# Side-chain replacements in a minibinder for a bacterial glutaredoxin

The surface this binder covers lies around the active site of a bacterial glutaredoxin, a small redox protein. A proline-rich, largely nonpolar patch leads into a helix bearing arginine and lysine, and the 76-residue minibinder lays its second and fourth helices across both.

Target sequence: MREVLIYTKVPCPYCTRAKALFNKKNVPFKEIDITDNPEAMREMVERSGRRTVPQIFIDGKSIGGCDDLYALYESGELEL

Starting binder sequence: SSEGMSEEEVIRAFEELAREGDPEELEEFKEIFALFMKQLGYDPNNREDWRRVRRRYREFYIADMRFLVEEYLRRR

In silico complex, binder last:
């Protein structure tokens, strides 16, 4: 069972696109909305090293953002 | 190299993709952007709401087009 966590904000089209992939593949995910939430933002930066959304974690490992997710999925390196 | 396409190049490439590419990818693009519109409180079945979002959130619409165009070109 894959554990997926995605940090997002509103508005964010890349966040929407990343979630769309997980929904298309019927992969459940937890979402942490960092909009107006500095504690969540700090947690994201500490875990990912980045200040941008989305930030995606699968089984505790940082995958990166939307571009990184789609690249891994399209290459076959990430099975969903 | 990190050459980015200008806004005009993105639009032209997107129009080419819409004409010559996989129609399913264009439909998926529209469906995903519609989800973004809903998150903002707009109705994607309303033509006026599409016009409002494309105008007010033009940067995001161009960014989403760029994502699709770049994914398409990378696979060719």
């Amino acid at each position: 069972m894959r554990e997926v966590l995605i940090y997002t904000k509103v508005p964010c089209p890349y966040c929407t696109r990343a979630k769309a992939l997980f929904n298309k593949k019927n992969v459940p995910f937890k979402e942490i909305d960092i909009t107006d939430n500095p504690e969540a933002m700090r947690e994201m930066v500490e875990r990912s090293g980045r200040r941008t959304v989305p930030q995606i974690f699968i089984d505790g490992k940082s995958i990166g953002g939307c571009d990184d997710l789609y690249a891994l999925y399209e290459s076959g390196e990430l099975e969903l | 190299s990190s050459e980015g396409m200008s806004e005009e190049e993105v639009i032209r490439a997107f129009e080419e993709l819409a004409r010559e590419g996989d129609p399913e990818e264009l439909e998926e693009f529209k469906e995903i952007f519609a989800l973004f519109m809903k998150q903002l409180g707009y109705d994607p079945n309303n033509r006026e709401d599409w016009r409002r979002v494309r105008r007010r959130y033009r940067e995001f619409y161009i960014a989403d087009m760029r994502f699709l165009v770049e994914e398409y070109l990378r696979r060719r």

All structures and binding effects here are computed, and none is measured. Each mutant is built on the incumbent, the best design so far, and compared with it. Replacements are always in the binder.

## Mutant 1: F67→I

Q: Could F67→I strengthen the binder's hold on the target?

A: No, it is predicted to weaken it. In the starting design, F67 of the fourth helix rests against the target's Y14, R17, C66, D67 and Y70. With isoleucine, the binder cannot be placed reliably. A shorter, branched side chain probably fails to span the surface that the ring covers.

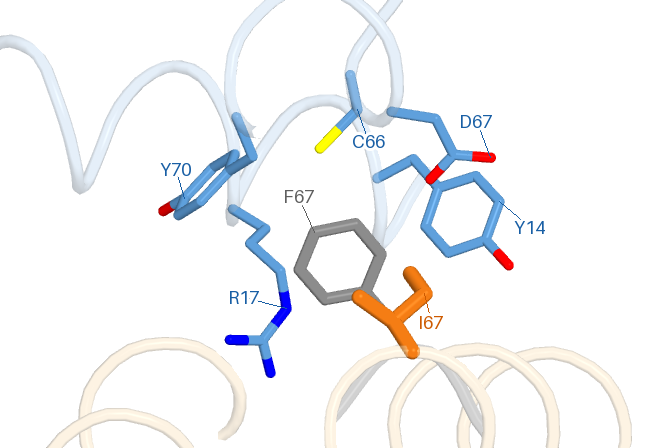
F67→I, overlaid on the earlier pose beside target Y14, R17, C66, D67 and Y70, with the old side chain gray, the new one orange and target residues blue. Here and below, any dashes link polar atoms that lie close in one sampled model; a bond that most other predictions lack is treated as absent in the text.

## Mutant 2: F60→H

Q: Is binding preserved, improved or reduced following F60→H?

A: Reduced, in the prediction. F60, also in the fourth helix, lies on the target's P11 and P13, and aromatic rings often pair well with proline. Histidine is smaller and more polar, and may offer too little packing in this design, although the mutant's pose is too uncertain to tell.

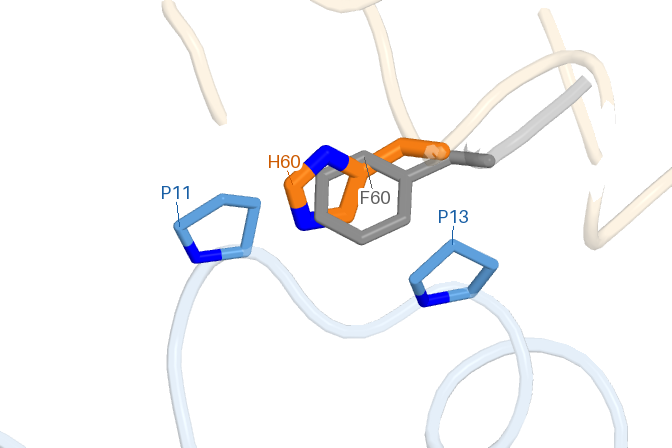
F60→H with target P11 and P13.

## Mutant 3: I32→Y

Q: Does the I32→Y mutant show enhanced affinity over the incumbent?

A: No, its computed affinity is diminished. From the second helix, I32 fits against the target's T16, R17 and A20. Tyrosine yields no dependable pose, perhaps because its large ring is hard to accommodate where two helices meet closely.

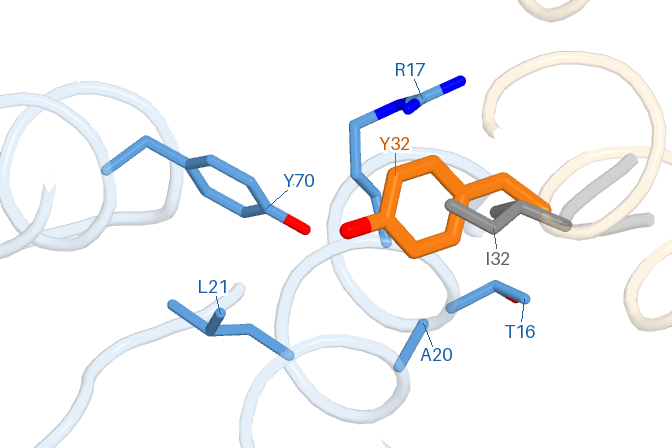
I32→Y, overlaid on the earlier pose beside target T16, R17, A20, L21 and Y70.

## Mutant 4: D64→S

Q: In your opinion, does D64→S push affinity up or down?

A: Down, as modelled. D64 in the fourth helix forms a salt bridge with the target's R17, and with serine the docking becomes uncertain. A plausible reading is that serine gives up the charge pair while adding little nonpolar surface in return.

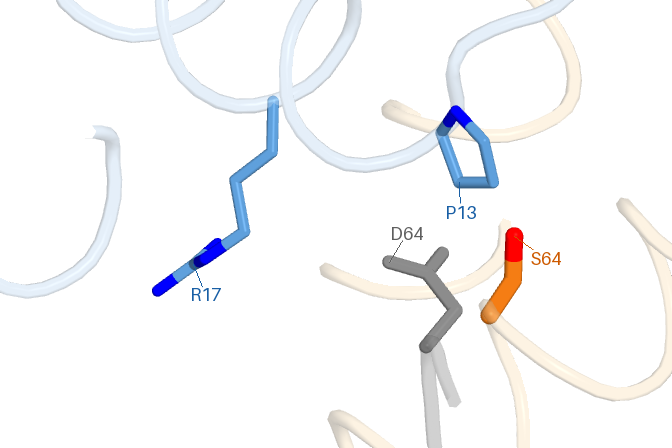
D64→S with target P13 and R17.

## Mutant 5: I32→Q

Q: Does the I32→Q mutant bind less or more tightly than the incumbent?

A: Less tightly, the prediction says. Glutamine puts a polar amide where isoleucine meets the target's T16, R17 and A20, and no convincing complex emerges. Together with the tyrosine result, this suggests that the site suits a compact hydrocarbon side chain.

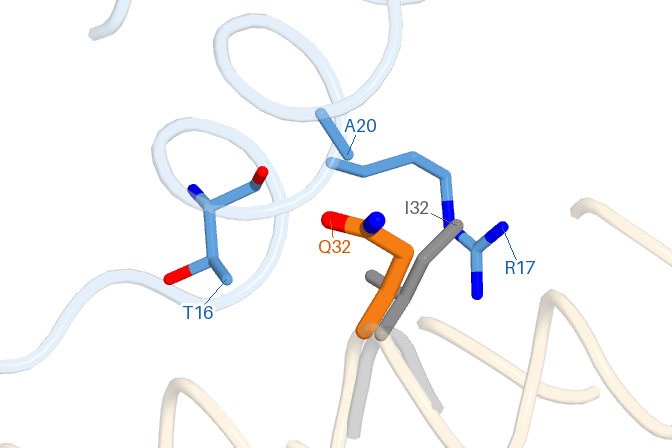
I32→Q, overlaid on the earlier pose beside target T16, R17 and A20.

## Mutant 6: I32→V + F60→H

Q: What effect does I32→V + F60→H have on affinity?

A: Predicted affinity decreases. Valine shortens the side chain facing the target's T16, R17 and A20, histidine replaces the ring on its P11 and P13, and the pose is again unreliable. F60→H is already unfavorable alone, so valine cannot be judged separately. The starting design remains the incumbent.

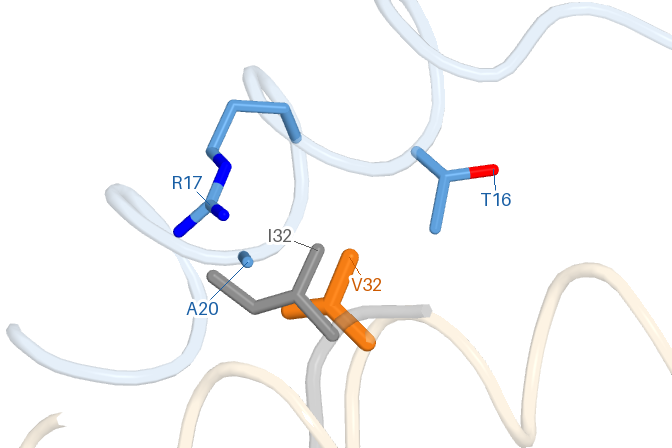
The I32→V replacement with target T16, R17 and A20.

## Mutant 7: E71→K

Q: Could E71→K boost binding to the target?

A: Yes, it is predicted to. E71, late in the fourth helix, only grazes the target's Y70 and E74. Lysine lies against E74 and forms a salt bridge with it, so pairing opposite charges probably helps. The target's R17 also gains a backbone hydrogen bond with binder F29 and packing from binder D64. K71 is carried forward.

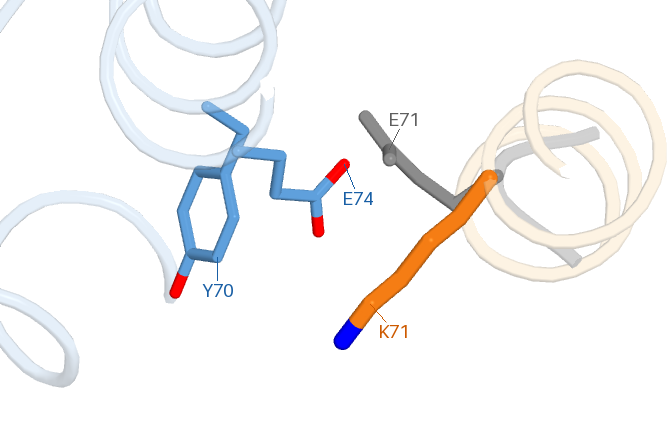
E71→K with target Y70 and E74.

## Mutant 8: Q39→E

Q: Following Q39→E, is binding preserved, improved or reduced?

A: Improved, by computation. Q39 in the second helix leans on the target's V10. Glutamate instead packs against and hydrogen-bonds to the target's T16, and forms a salt bridge with its K19. These links seem to outweigh the loss of the two new R17 contacts and of binder I32's packing on T16. E39 joins the incumbent.

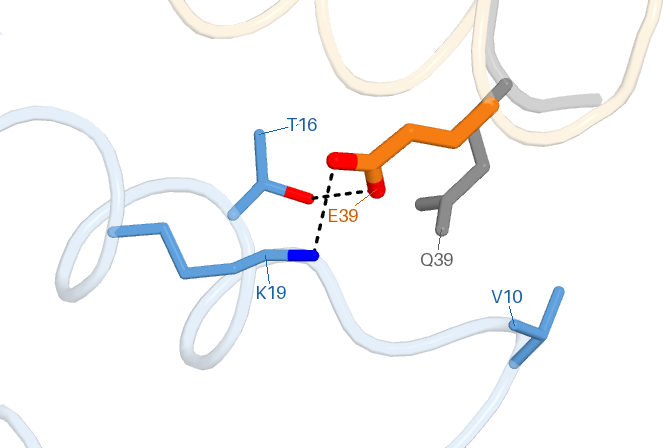
Q39→E with target V10, T16 and K19.

## Mutant 9: F67→M

Q: Does F67→M enhance affinity over the incumbent?

A: No, predicted affinity is diminished. In this incumbent, F67 touches the target's Y14, R17 and Y70. Methionine keeps the first two but loses Y70, so in this pose the slimmer chain appears to be an incomplete substitute for the ring.

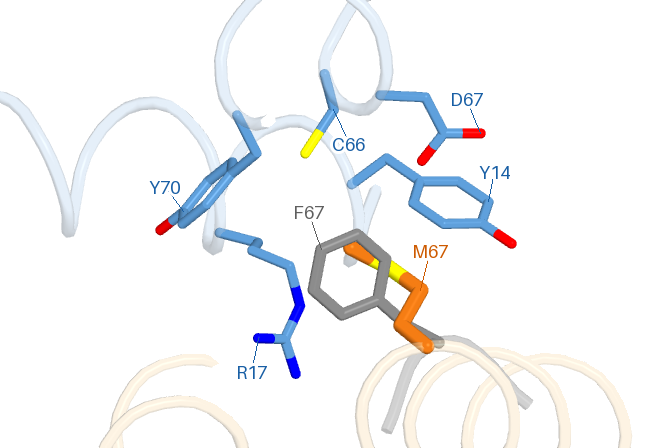
F67→M with target Y14, R17, C66, D67 and Y70.

## Mutant 10: F60→Y

Q: Would you say F60→Y moves affinity up or down?

A: Neither direction, it seems from the prediction. Tyrosine covers the target's P11 and P13 just as phenylalanine does, and its hydroxyl finds no new partner. The shared ring probably does the work, and the incumbent keeps F60.

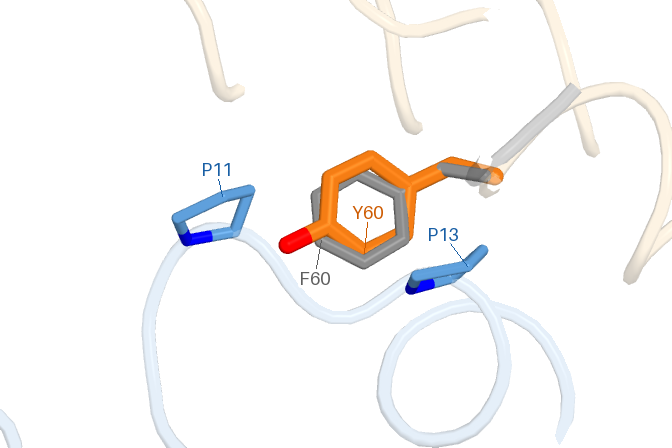
F60→Y with target P11 and P13.

## Mutant 11: A63→Q

Q: Is the A63→Q mutant a tighter or looser binder than the incumbent?

A: Tighter, as computed. A63 in the fourth helix scarcely reaches the target's Y14. Glutamine packs against that tyrosine and makes a hydrogen bond with it that involves the backbone. The longer polar side chain appears to use space that alanine leaves empty, and Q63 is kept.

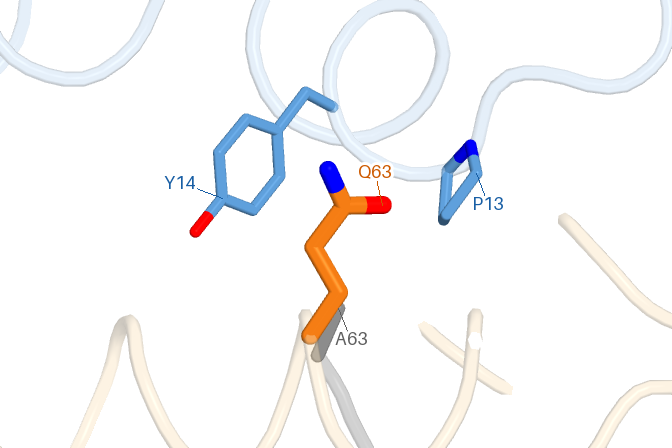
A63→Q with target P13 and Y14.

## Mutant 12: K71→E

Q: How does K71→E affect affinity for the target?

A: Modelled affinity decreases. Restoring glutamate removes the packing and salt bridge with the target's E74, leaving only a glancing contact. In this pose, position 71 seems to benefit from a charge opposite to that of E74, and lysine stays.

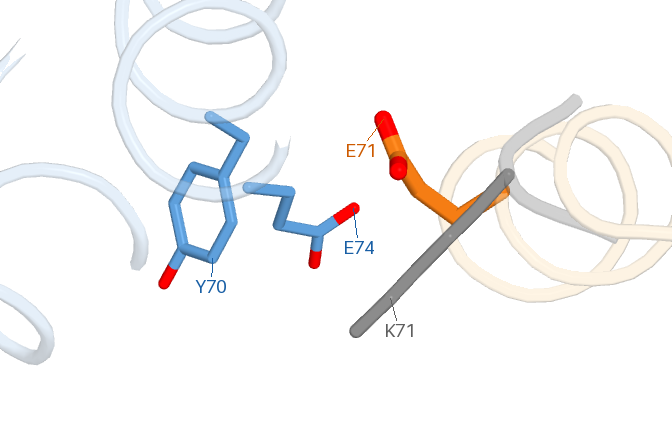
K71→E with target Y70 and E74.

## Mutant 13: N46→S

Q: Could N46→S boost binding?

A: No, predicted binding stays about level. Position 46 is in a binder loop, where neither asparagine nor serine makes lasting contact with the target. Binder K71 loses its packing on the target's E74, with little apparent consequence. The replacement is not retained.

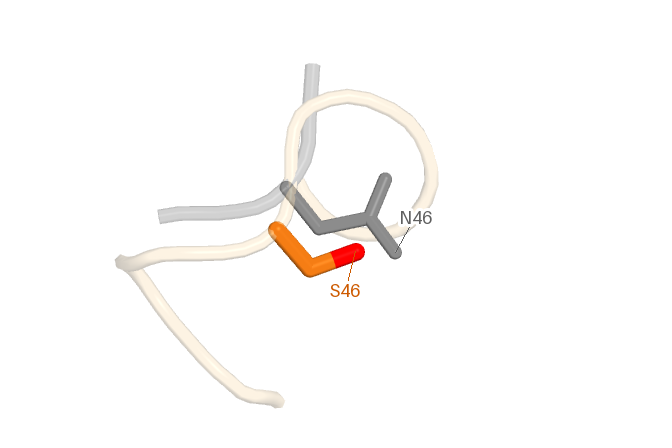
N46→S, with no target residue near enough to be drawn.

## Mutant 14: F67→I

Q: With K71, E39 and Q63 in place, does F67→I preserve, improve or reduce binding?

A: It reduces predicted binding greatly. F67 here contacts the target's Y14, R17, C66, D67 and Y70, whereas isoleucine just brushes R17. The damage spreads along the helix: binder F60 leaves the target's P11, and binder Q63 loses both links to Y14. The ring apparently helps seat its neighbors too.

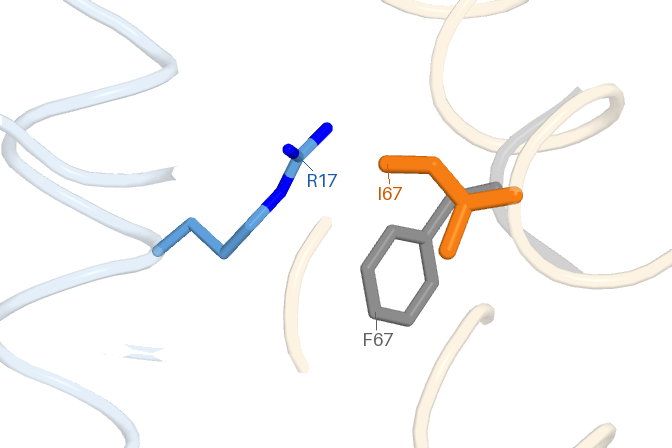
F67→I with target R17, the old binder overlaid on the new pose.

## Mutant 15: D64→L + F67→M

Q: Does the D64→L + F67→M mutant show enhanced affinity over the incumbent?

A: Yes, computed affinity is enhanced, and the binder shifts on the target. Leucine gives up the salt bridge to the target's R17 and lightly touches its P13. Methionine keeps target Y14 and R17, adds P13, and lets go of C66, D67 and Y70.

In the second helix, E28 trades its salt bridge with target K24 for one with R17, and L35 settles on target T16 and K19. Binder I32 leaves target A20, and binder F36 leaves target C12. Methionine alone was unfavorable in an earlier incumbent and leucine alone is untested, so the gain belongs to the pair, perhaps through the new seating. Both are carried forward.

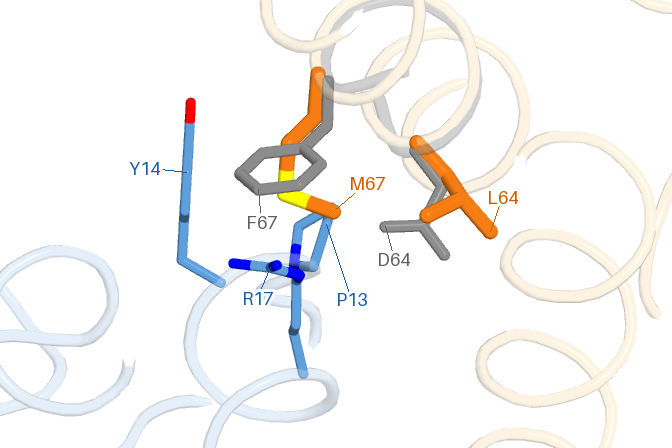
D64→L + F67→M with target P13, Y14 and R17, the old binder overlaid on the new pose.

## Mutant 16: F60→H

Q: In the shifted pose, does F60→H push affinity up or down?

A: Up, in the prediction. F60 now spreads over the target's P11, C12, P13 and T16, while histidine touches only the prolines. Binder F36 gains target P13 and T16, and binder I32 regains A20, though E28 loses its bridge to R17. The smaller ring may let the second helix settle in, which would explain why a replacement that hurts the starting design helps here. H60 enters the incumbent.

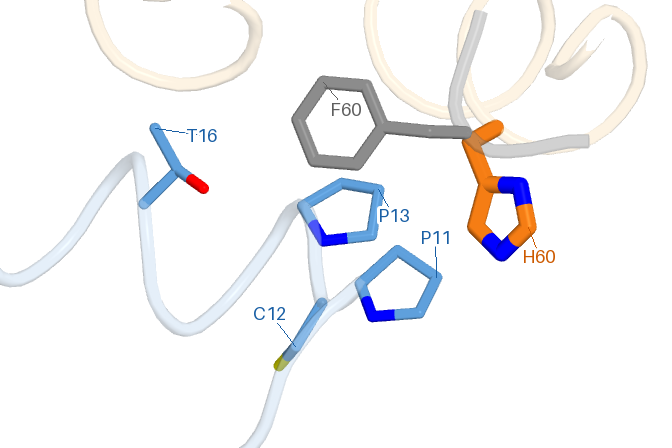
F60→H with target P11, C12, P13 and T16.

## Mutant 17: H60→L

Q: Does the H60→L mutant bind less or more tightly than the incumbent?

A: Less tightly, as modelled. Leucine touches the same target prolines, P11 and P13, but binder F36 loses its contact with T16. A flat ring may fit here better than a branched chain, though such similar contacts explain little. Histidine stays.

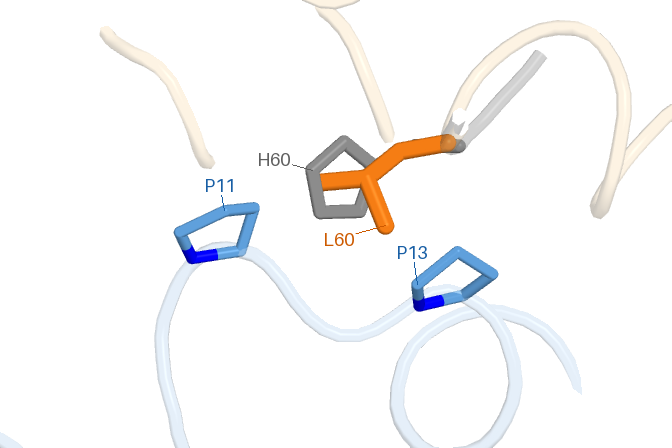
H60→L with target P11 and P13.

## Mutant 18: K71→E

Q: What is the effect of K71→E on the incumbent carrying H60, L64 and M67?

A: Predicted affinity increases. By now K71 has no persistent partner on the target. Glutamate forms a salt bridge with the target's R17, despite lying near the like-charged E74, which pairs with binder R74. Binder E28 packs against and bridges to target K24, while binder Q63 loses its packing on Y14. The preferred charge at position 71 seems to depend on which partner the pose brings within reach. E71 is adopted.

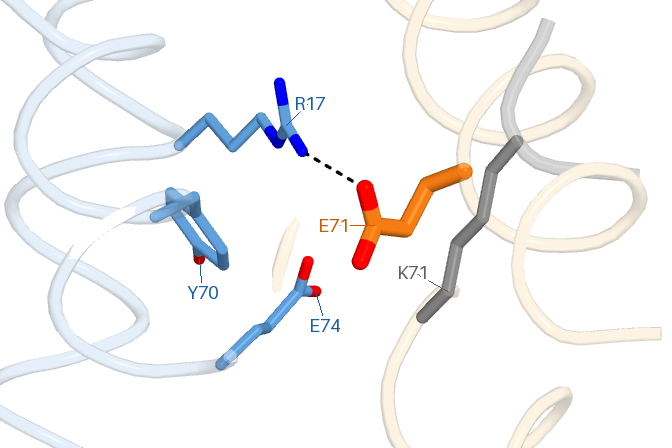
K71→E with target R17, Y70 and E74.

## Mutant 19: M67→Y

Q: Could M67→Y strengthen binding?

A: No, it is predicted to weaken it sharply. Methionine lies against the target's P13, Y14 and R17, and tyrosine keeps only the last two. A rigid, hydroxyl-bearing ring may fit the shifted pose poorly, but the lost contact alone hardly explains so large a drop. M67 stays.

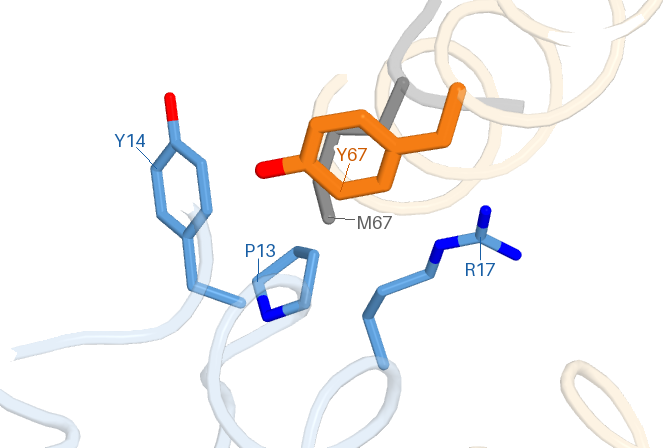
M67→Y with target P13, Y14 and R17.

## The resulting design

The best design overall is mutant 18, which carries Q39→E + F60→H + A63→Q + D64→L + F67→M, with position 71 back at its original glutamate. It is predicted to bind far better than the starting design, and its interface is modelled with confidence.

Final binder sequence: SSEGMSEEEVIRAFEELAREGDPEELEEFKEIFALFMKELGYDPNNREDWRRVRRRYREHYIQLMRMLVEEYLRRR

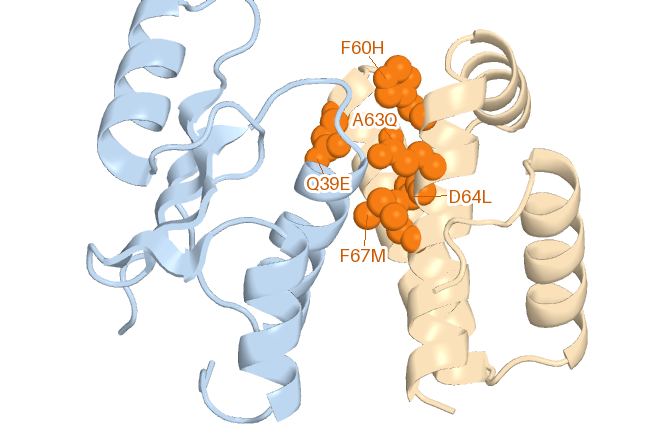
The whole final complex, with the target pale blue, the binder pale orange and the side chains that differ from the start as orange spheres.

## What this target wants from a binder

The predictions favor close packing over the target's V10, P11 and P13, supplied by binder F36, L40, Y57, H60, Q63 and L64. Position 60 appears to suit a ring, with histidine preferred in the final arrangement, and position 63 does better with glutamine than alanine. Position 67 favors a nonpolar side chain that reaches target Y14 and R17: phenylalanine in the original pose, or methionine alongside L64 in the shifted one. Aliphatic I32 and L35 cover the target helix around A20.

Around this core, the predictions favor acidic side chains facing the target's basic ones, with E39 at K19, E28 at K24 and E71 at R17. Binder R74 supplies the opposite charge for target E74.

They disfavor tyrosine or glutamine at 32, serine in place of D64, leucine in place of H60, and especially isoleucine in place of F67 or tyrosine in place of M67. Preferences at 60 and 71 reverse as the design changes, so a rejected replacement can deserve another test once the pose has moved.